Mutating a nanobody against a TipAS domain

The target is a TipAS antibiotic-recognition domain-containing protein from the Terrabacteria group.

Target sequence, possibly a single domain: MAAEMNGIYRELAAIRHTDPRAQGAQTAIRKWFDFLNLHFGNYTPEAFKGLGQMYIEDSRFTKNIDQFGEGLATFMAAAMAEFANQTEE

Starting nanobody, numbered sequentially rather than by an antibody scheme: QVKLQESGGGLVQPGESLTLSCAVSVRLSDLGVVGWYRQAPGKQREMVASIFVNGKTVYLDSVKGRFTVSRDNTKNTVKLQMNSLKPEDTAIYYCNALNPYTIVMSAYWGQGTQVTVSS

Here is the predicted structure of the unmutated complex.
Amino acid sequence: MAAEMNGIYRELAAIRHTDPRAQGAQTAIRKWFDFLNLHFGNYTPEAFKGLGQMYIEDSRFTKNIDQFGEGLATFMAAAMAEFANQTEE
Amino acid sequence: QVKLQESGGGLVQPGESLTLSCAVSVRLSDLGVVGWYRQAPGKQREMVASIFVNGKTVYLDSVKGRFTVSRDNTKNTVKLQMNSLKPEDTAIYYCNALNPYTIVMSAYWGQGTQVTVSS
Repeated sequence: MAAEMNGIYRELAAIRHTDPRAQGAQTAIRKWFDFLNLHFGNYTPEAFKGLGQMYIEDSRFTKNIDQFGEGLATFMAAAMAEFANQTEE
Repeated sequence: QVKLQESGGGLVQPGESLTLSCAVSVRLSDLGVVGWYRQAPGKQREMVASIFVNGKTVYLDSVKGRFTVSRDNTKNTVKLQMNSLKPEDTAIYYCNALNPYTIVMSAYWGQGTQVTVSS
């Protein structure tokens, strides 16, 4: 679990300077959504978006996530919000 | 290292209420999110209600208005008030916590408490 989680963070970090709404970012953030659903339980779109907002609203999350690349938490929050909007349909 | 213990489950009639409690072995302020999840027989586990360290709450749509999550930082407990219970609320309810300080996000799970609403 930890190694898989870190791999997803590294993959997202590698593209964190791209548009979080674009297909490449959305494909990558889906891996994070699927990981959470597999290991923790089905998240609603609202809960997934809320978790992403916590990454930027709580500096402890921001600092930990940005160890994989500065700005990763902001990129993830935006990508998670867009994913949630698209999936609610 | 973090221990979570759920309590308060039981057998009730439709329309009745239960309060679940999750006792946490560390200060709640050291955690980022504490959430309640449930798993009914033959179904995937689903998030029911979560409370963030900033006080924000999120609920599964089907429980909004009936369930309330709250916390008591002095007692290191998180509670789920479940009102107007329905047979479809029958499940094992789990408490889970996320810690923001690890290099990877960690989840801590309790062992679960059974809630049964008779049909």

Nothing here was measured: all structures and effects on binding are computed predictions.

The first mutant is F52L/V53M/A107W. In the binder's CDR2, F52 rests on target G50, L51 and M54, and V53 grazes target D58 and R60; in CDR3, A107 meets target F40. With these mutations, predicted affinity falls sharply. No reliable pose emerges to explain why, and the starting design remains the parent.

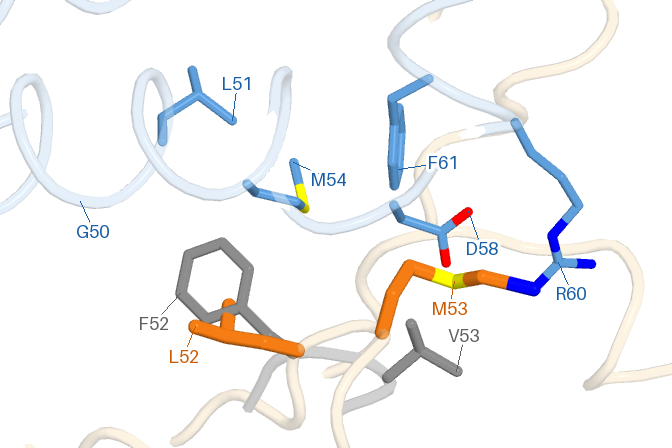
F52L and V53M near target G50, L51, M54, D58 and R60, with old side chains gray, new ones orange and target residues blue. Dashes in these pictures mark polar contacts in a single prediction; the text follows the consensus of the predictions, so the two can differ.

G32A/V33I/F52R changes the same phenylalanine along with CDR1, where G32 brushes target R60 and F61 and V33 has no steady partner. The mutant is classed as strongly affinity-reducing in the prediction and is dropped. Its placement is uncertain, though arginine may be a poor match for the nonpolar patch beneath F52.

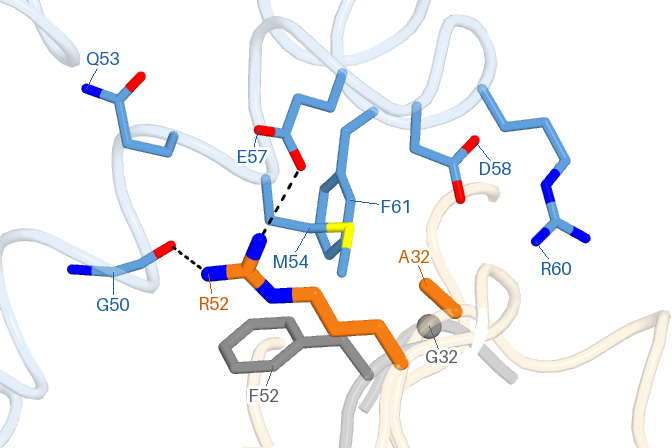
F52R and G32A with target G50, M54, R60 and F61.

K56R/V58T alters CDR2, where K56 just reaches target G50 and V58 lies against target E46 and A47. The computed annotation is affinity-enhancing, and this mutant becomes the parent. R56 forms a salt bridge with target E57, T58 keeps valine's contacts, and binder D61 no longer sits near the like-charged target E46. Better charge pairing is a plausible cause, although neither mutation is tested alone.

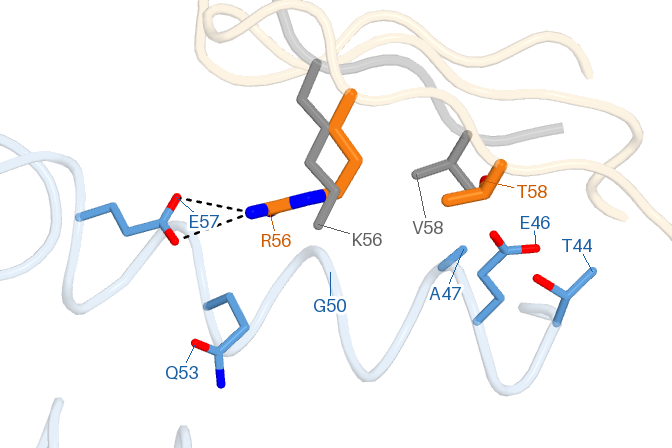
V58T and K56R with target E46, A47, G50 and E57.

F52G/V104N removes the ring lying on target G50, L51 and M54 and replaces a CDR3 valine that skims target M5. Provided both mutations are present, the binder's hold is predicted to tighten, and both are carried forward. The new residues touch the target only lightly, but binder V33 now packs against target F61, binder V53 meets target D58, and binder R45 hydrogen-bonds to the backbone of target H39. Losing the ring may let its neighbors settle closer.

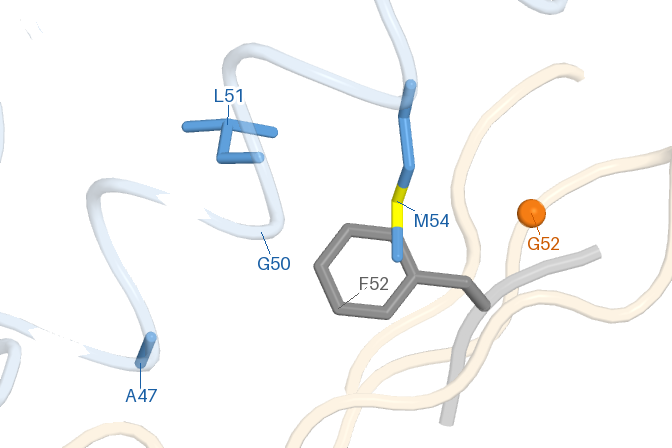
F52G with target A47, G50, L51 and M54.

G52F/N104I revisits those positions, where G52 grazes target M54 and N104 grazes target A2, M5 and N6. With this pair, modelled affinity falls, so the parent stays. F52 regains its old contacts and I104 brushes target F40, but binder V33 loses target M54 and F61. This fits the idea that the ring packs at its neighbors' expense.

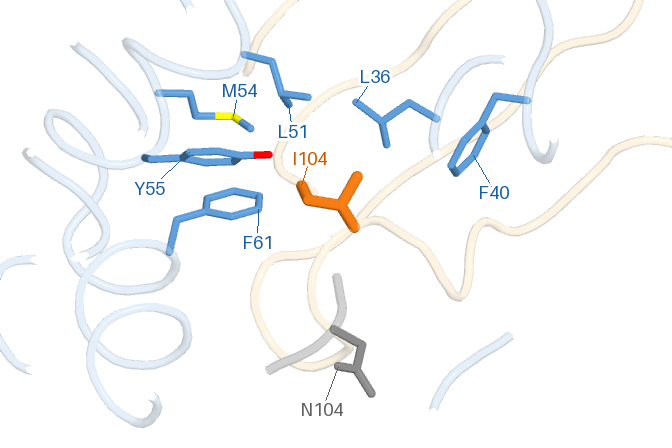
N104I, with the old binder laid onto the new pose, near target L36, F40, L51 and F61.

D30S/Y59F/P100W replaces D30 and Y59, in faint contact with target R60 and T44 respectively, and CDR3's P100, which sits on target R60 and F61 and makes a backbone hydrogen bond to target N64. The prediction classes it as strongly affinity-reducing, and it is set aside. W100 reaches target Y9, but the backbone bonds from binder L31 to target R60 and from binder T102 to target N64 disappear. Proline may help hold the loop in a shape that supports them.

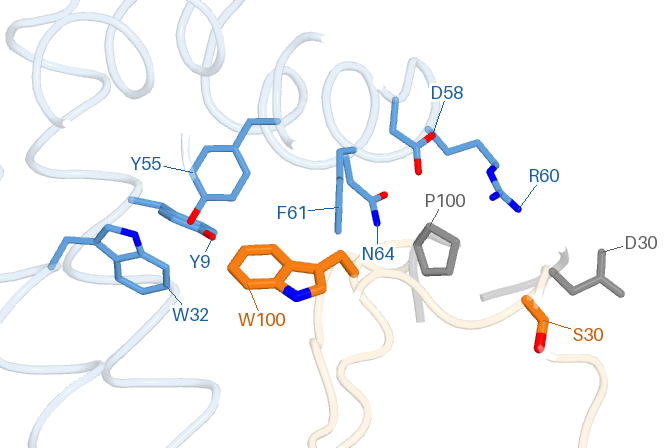
P100W and D30S with target Y9, R60, F61 and N64.

In R56K/N104I, the outgoing arginine lies along target Q53, M54 and E57, salt-bridging the last, while N104 skims target A2, M5 and N6. The predicted annotation is strongly affinity-reducing, and the parent is kept. I104 packs against target A2 and M5, but K56 hardly reaches target Q53 and E57. The new nonpolar contacts apparently cannot make up for what arginine supplied.

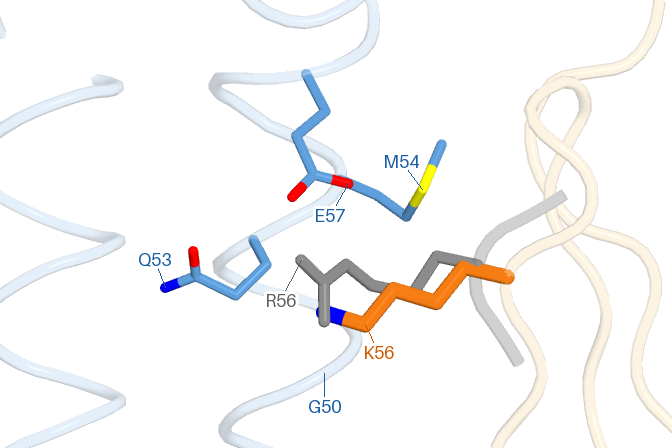
R56K with target G50, Q53, M54 and E57.

V53A/R56K pairs the same lysine with a trimming of the CDR2 valine that leans on target D58. With both in place, the hold is expected to loosen greatly, so neither is kept. K56 retains the salt bridge this time but lacks arginine's packing, and A53 only grazes target D58 and R60. Charge alone may not be enough at binder position 56.

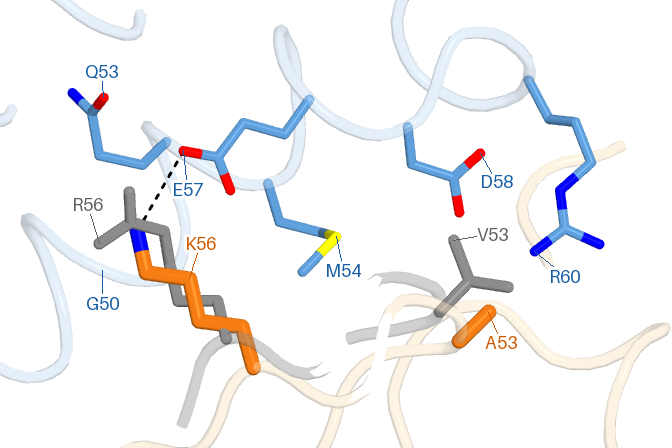
R56K and V53A with target Q53, M54, E57 and D58.

R56K/I103L combines that lysine with a change to CDR3's I103, which rests on target Q67 and F68. With these mutations, predicted affinity falls steeply, and the parent stands. L103 shifts to target Y9, F61, N64 and I65, while K56 again offers a salt bridge without packing. The recurring loss points toward lysine, though it always has a companion mutation.

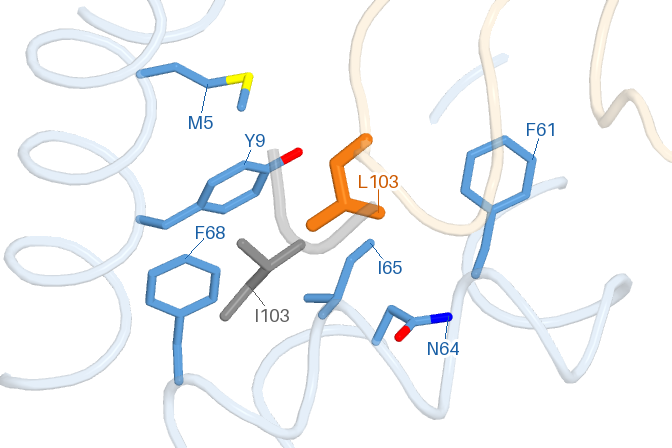
I103L, with the old binder laid onto the new pose, among target Y9, F61, N64, I65 and F68.

I51W/L98P changes I51, a CDR2 residue at the edge of target M54, and L98, a CDR3 residue packed against target F40 and F61. Its computed classification is strongly affinity-reducing, and it is discarded. There is no dependable pose to inspect. Proline could distort CDR3 and give up leucine's packing, or tryptophan could crowd the nanobody's fold.

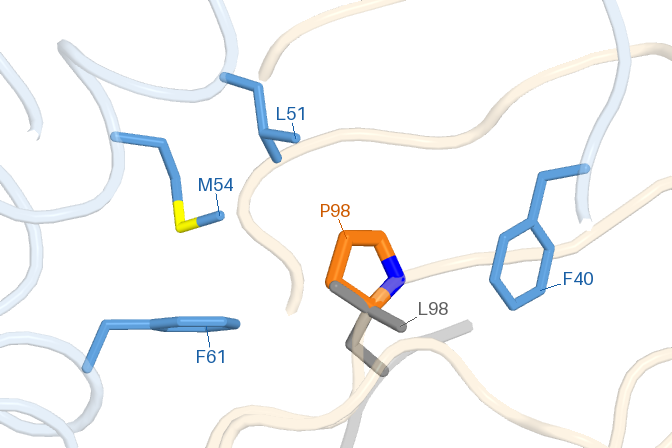
L98P with target F40, L51, M54 and F61.

L31W/V53D replaces CDR1's L31, whose backbone hydrogen-bonds to target R60, and the valine beside target D58. The modelled annotation is affinity-reducing, leaving the parent unchanged. D53 gains a salt bridge to target R60 but sits close to the negative target D58, and W31 loses the backbone bond. Repulsion and the missing bond may outweigh the new attraction.

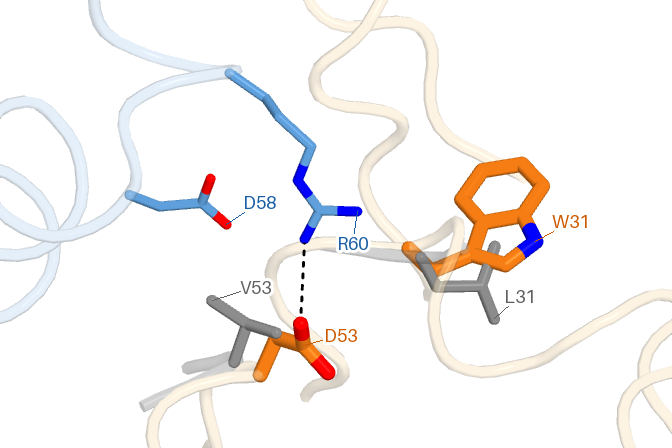
V53D and L31W with target D58 and R60.

I51V/N54G/N99D changes I51 and N99, which lightly touch target M54 and F61 respectively, and CDR2's N54, which hydrogen-bonds to the backbone of target E57. Provided all three are present, the hold is predicted to tighten, making this the new parent. V51 and D99 keep the same faint contacts, and G54 has no steady partner. The contacts do not explain the gain, though glycine might ease the CDR2 turn.

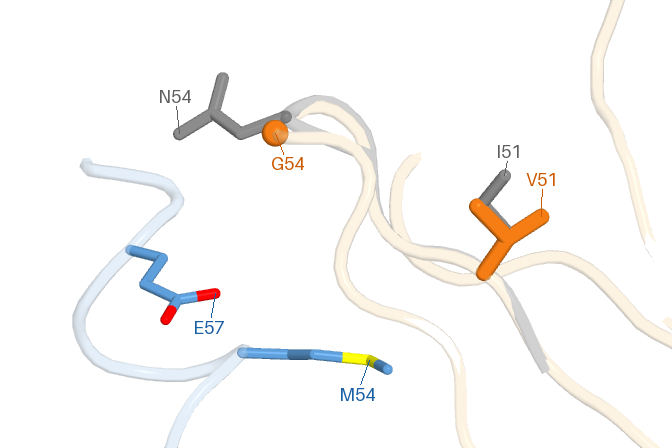
N54G and I51V with target M54 and E57.

G52L/N104Y enlarges G52, which skims target M54, and N104, which skims target A2, M5 and N6. With this pair, computed affinity drops sharply, and the parent is retained. The binder cannot be placed with confidence, as in the earlier mutant carrying L52. Size alone is an unlikely explanation, since designs with the larger F52 do dock; leucine's branched shape may fit poorly.

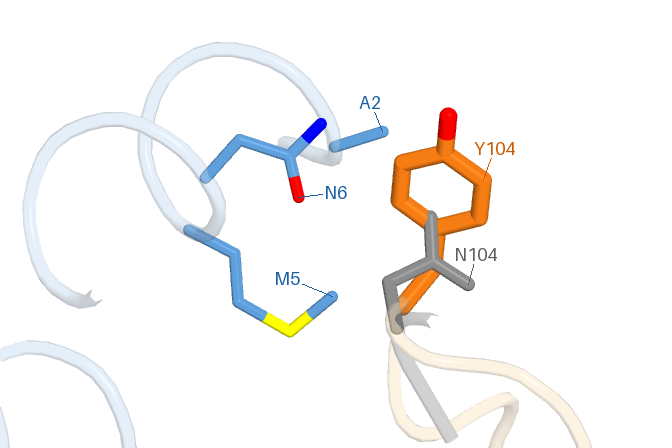
N104Y with target A2, M5 and N6.

P100R/T102S alters CDR3 residues whose backbones both bond to target N64, with the proline also resting on target R60 and F61. The mutant is predicted to be strongly affinity-reducing and is not kept. No trustworthy pose results. Removing proline may slacken the loop, and arginine would bring positive charge near target R60.

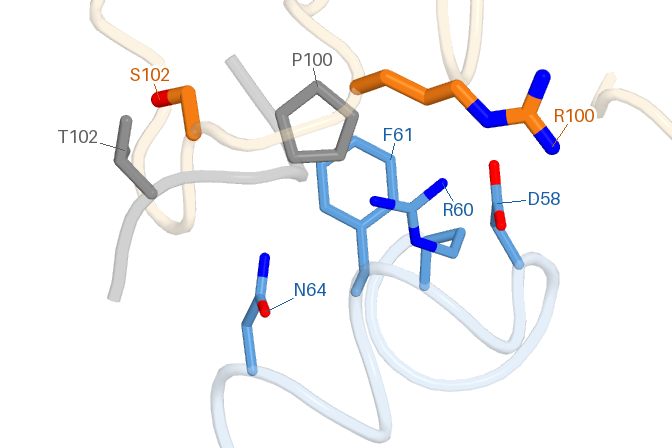
P100R and T102S with target D58, R60, F61 and N64.

R56L/P100L puts leucine in place of that proline and of the arginine that now spans target G50, Q53, M54 and E57. The computed annotation is strongly affinity-reducing, so the parent carries on. L56 keeps much of the packing but cannot form the salt bridge. L100 meets target Y55 and F61 but leaves target R60, and binder L31 and T102 lose their backbone bonds. Either mutation could be responsible.

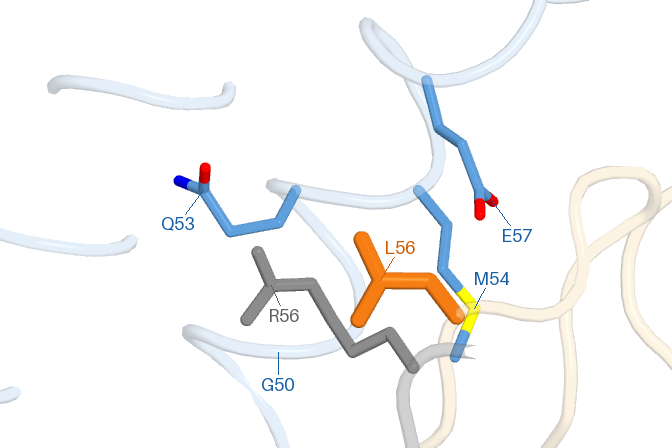
R56L with target G50, Q53, M54 and E57.

D30E/P100A/T102V changes the CDR1 aspartate grazing target R60, the proline on target R60 and F61, and the threonine bonded to target N64. Given these mutations, the hold is expected to loosen greatly, and they are dropped. E30 and A100 keep the old contacts, but V102 loses the backbone bond. That loss, or a more flexible loop without proline, may account for the result.

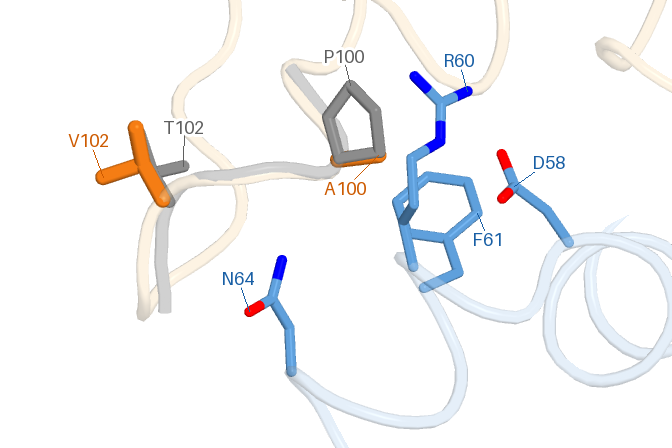
P100A and T102V with target R60, F61 and N64.

R56H/P100F places aromatic rings where arginine pairs with target E57 and proline lies on target R60 and F61. With these substitutions, predicted affinity falls far below that of the parent, which stays. H56 packs against target G50, Q53 and M54 without a salt bridge. F100 loses the backbone bond to target N64, and binder L31 and Y101 lose their bonds to target R60. Packing seems a poor substitute for these polar links.

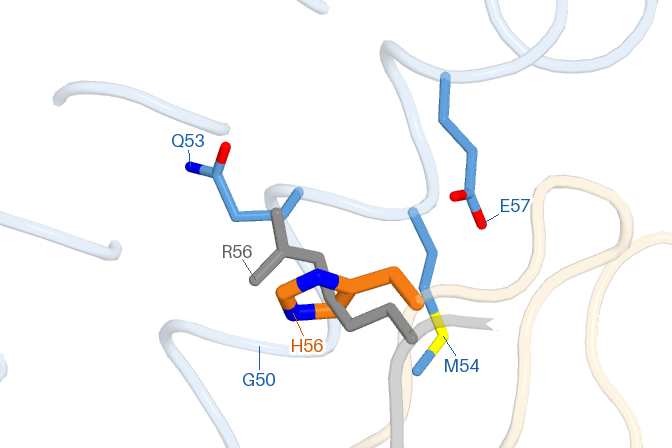
R56H with target G50, Q53, M54 and E57.

T58V/N96D changes CDR2's T58, seated on target A47 and G50, and CDR3's N96, which just reaches target F40. The prediction classes it as affinity-reducing, and it is not adopted. V58 adds contact with target M54, while D96 has no steady partner. The contacts give no clear reason, though a charge near the nonpolar target F40 could be costly.

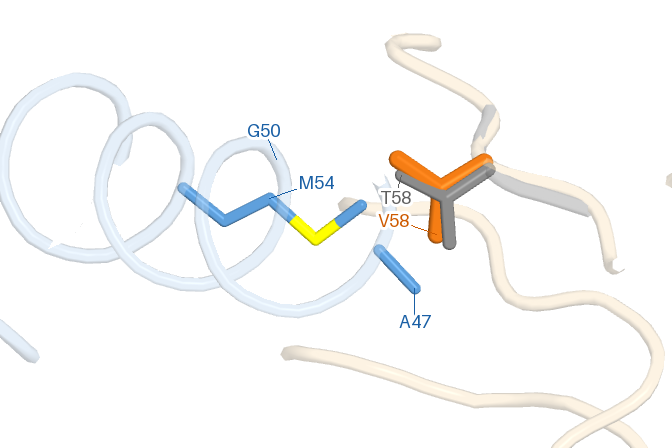
T58V with target A47, G50 and M54.

G52L/Y101F adds a side chain beside target M54 and removes the hydroxyl from CDR3's Y101, which both packs against and hydrogen-bonds to target R60. The predicted annotation is strongly affinity-reducing, and the parent remains. As with every L52 mutant, the pose is unresolved, which casts suspicion on leucine and leaves the hydroxyl's value unknown.

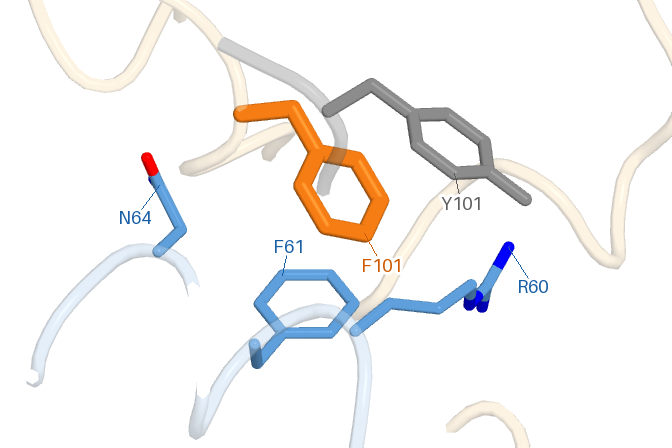
Y101F with target R60, F61 and N64.

The best design overall carries I51V/F52G/N54G/K56R/V58T/N99D/V104N. It has a confidently modelled interface and is predicted to bind far better than the starting nanobody.

Its sequence: QVKLQESGGGLVQPGESLTLSCAVSVRLSDLGVVGWYRQAPGKQREMVASVGVGGRTTYLDSVKGRFTVSRDNTKNTVKLQMNSLKPEDTAIYYCNALDPYTINMSAYWGQGTQVTVSS

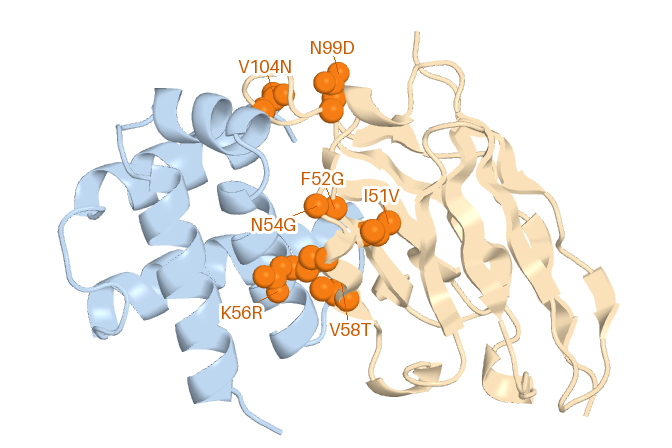
The whole final complex, with the target pale blue, the binder pale orange and side chains that differ from the start as orange spheres.

The predictions favor a binder that covers the target's aromatic residues with nonpolar side chains and surrounds them with hydrogen bonds. Binder V33, L98, P100 and M105 gather on target F61, binder Y37, L98, A107 and W109 cover target F40, and binder I103 lies on target Q67 and F68. The backbones of framework R45 and M47 pair with target N42, binder S29, L31 and Y101 bond to target R60, and binder P100 and T102 bond to target N64. Several of these positions are never mutated, so their importance is inferred from the structure alone.

Because the mutations come in groups, preferences at single binder positions are also inferences. The clearest are arginine at 56, which combines packing with a salt bridge to target E57, and proline at 100, which probably shapes CDR3. The favored combinations also have glycine at 52 and 54, valine at 53, threonine at 58 and asparagine at 104. The predictions argue against leucine or arginine at 52, an acidic side chain beside target D58, and trading the bonds to target R60 and N64 for extra bulk.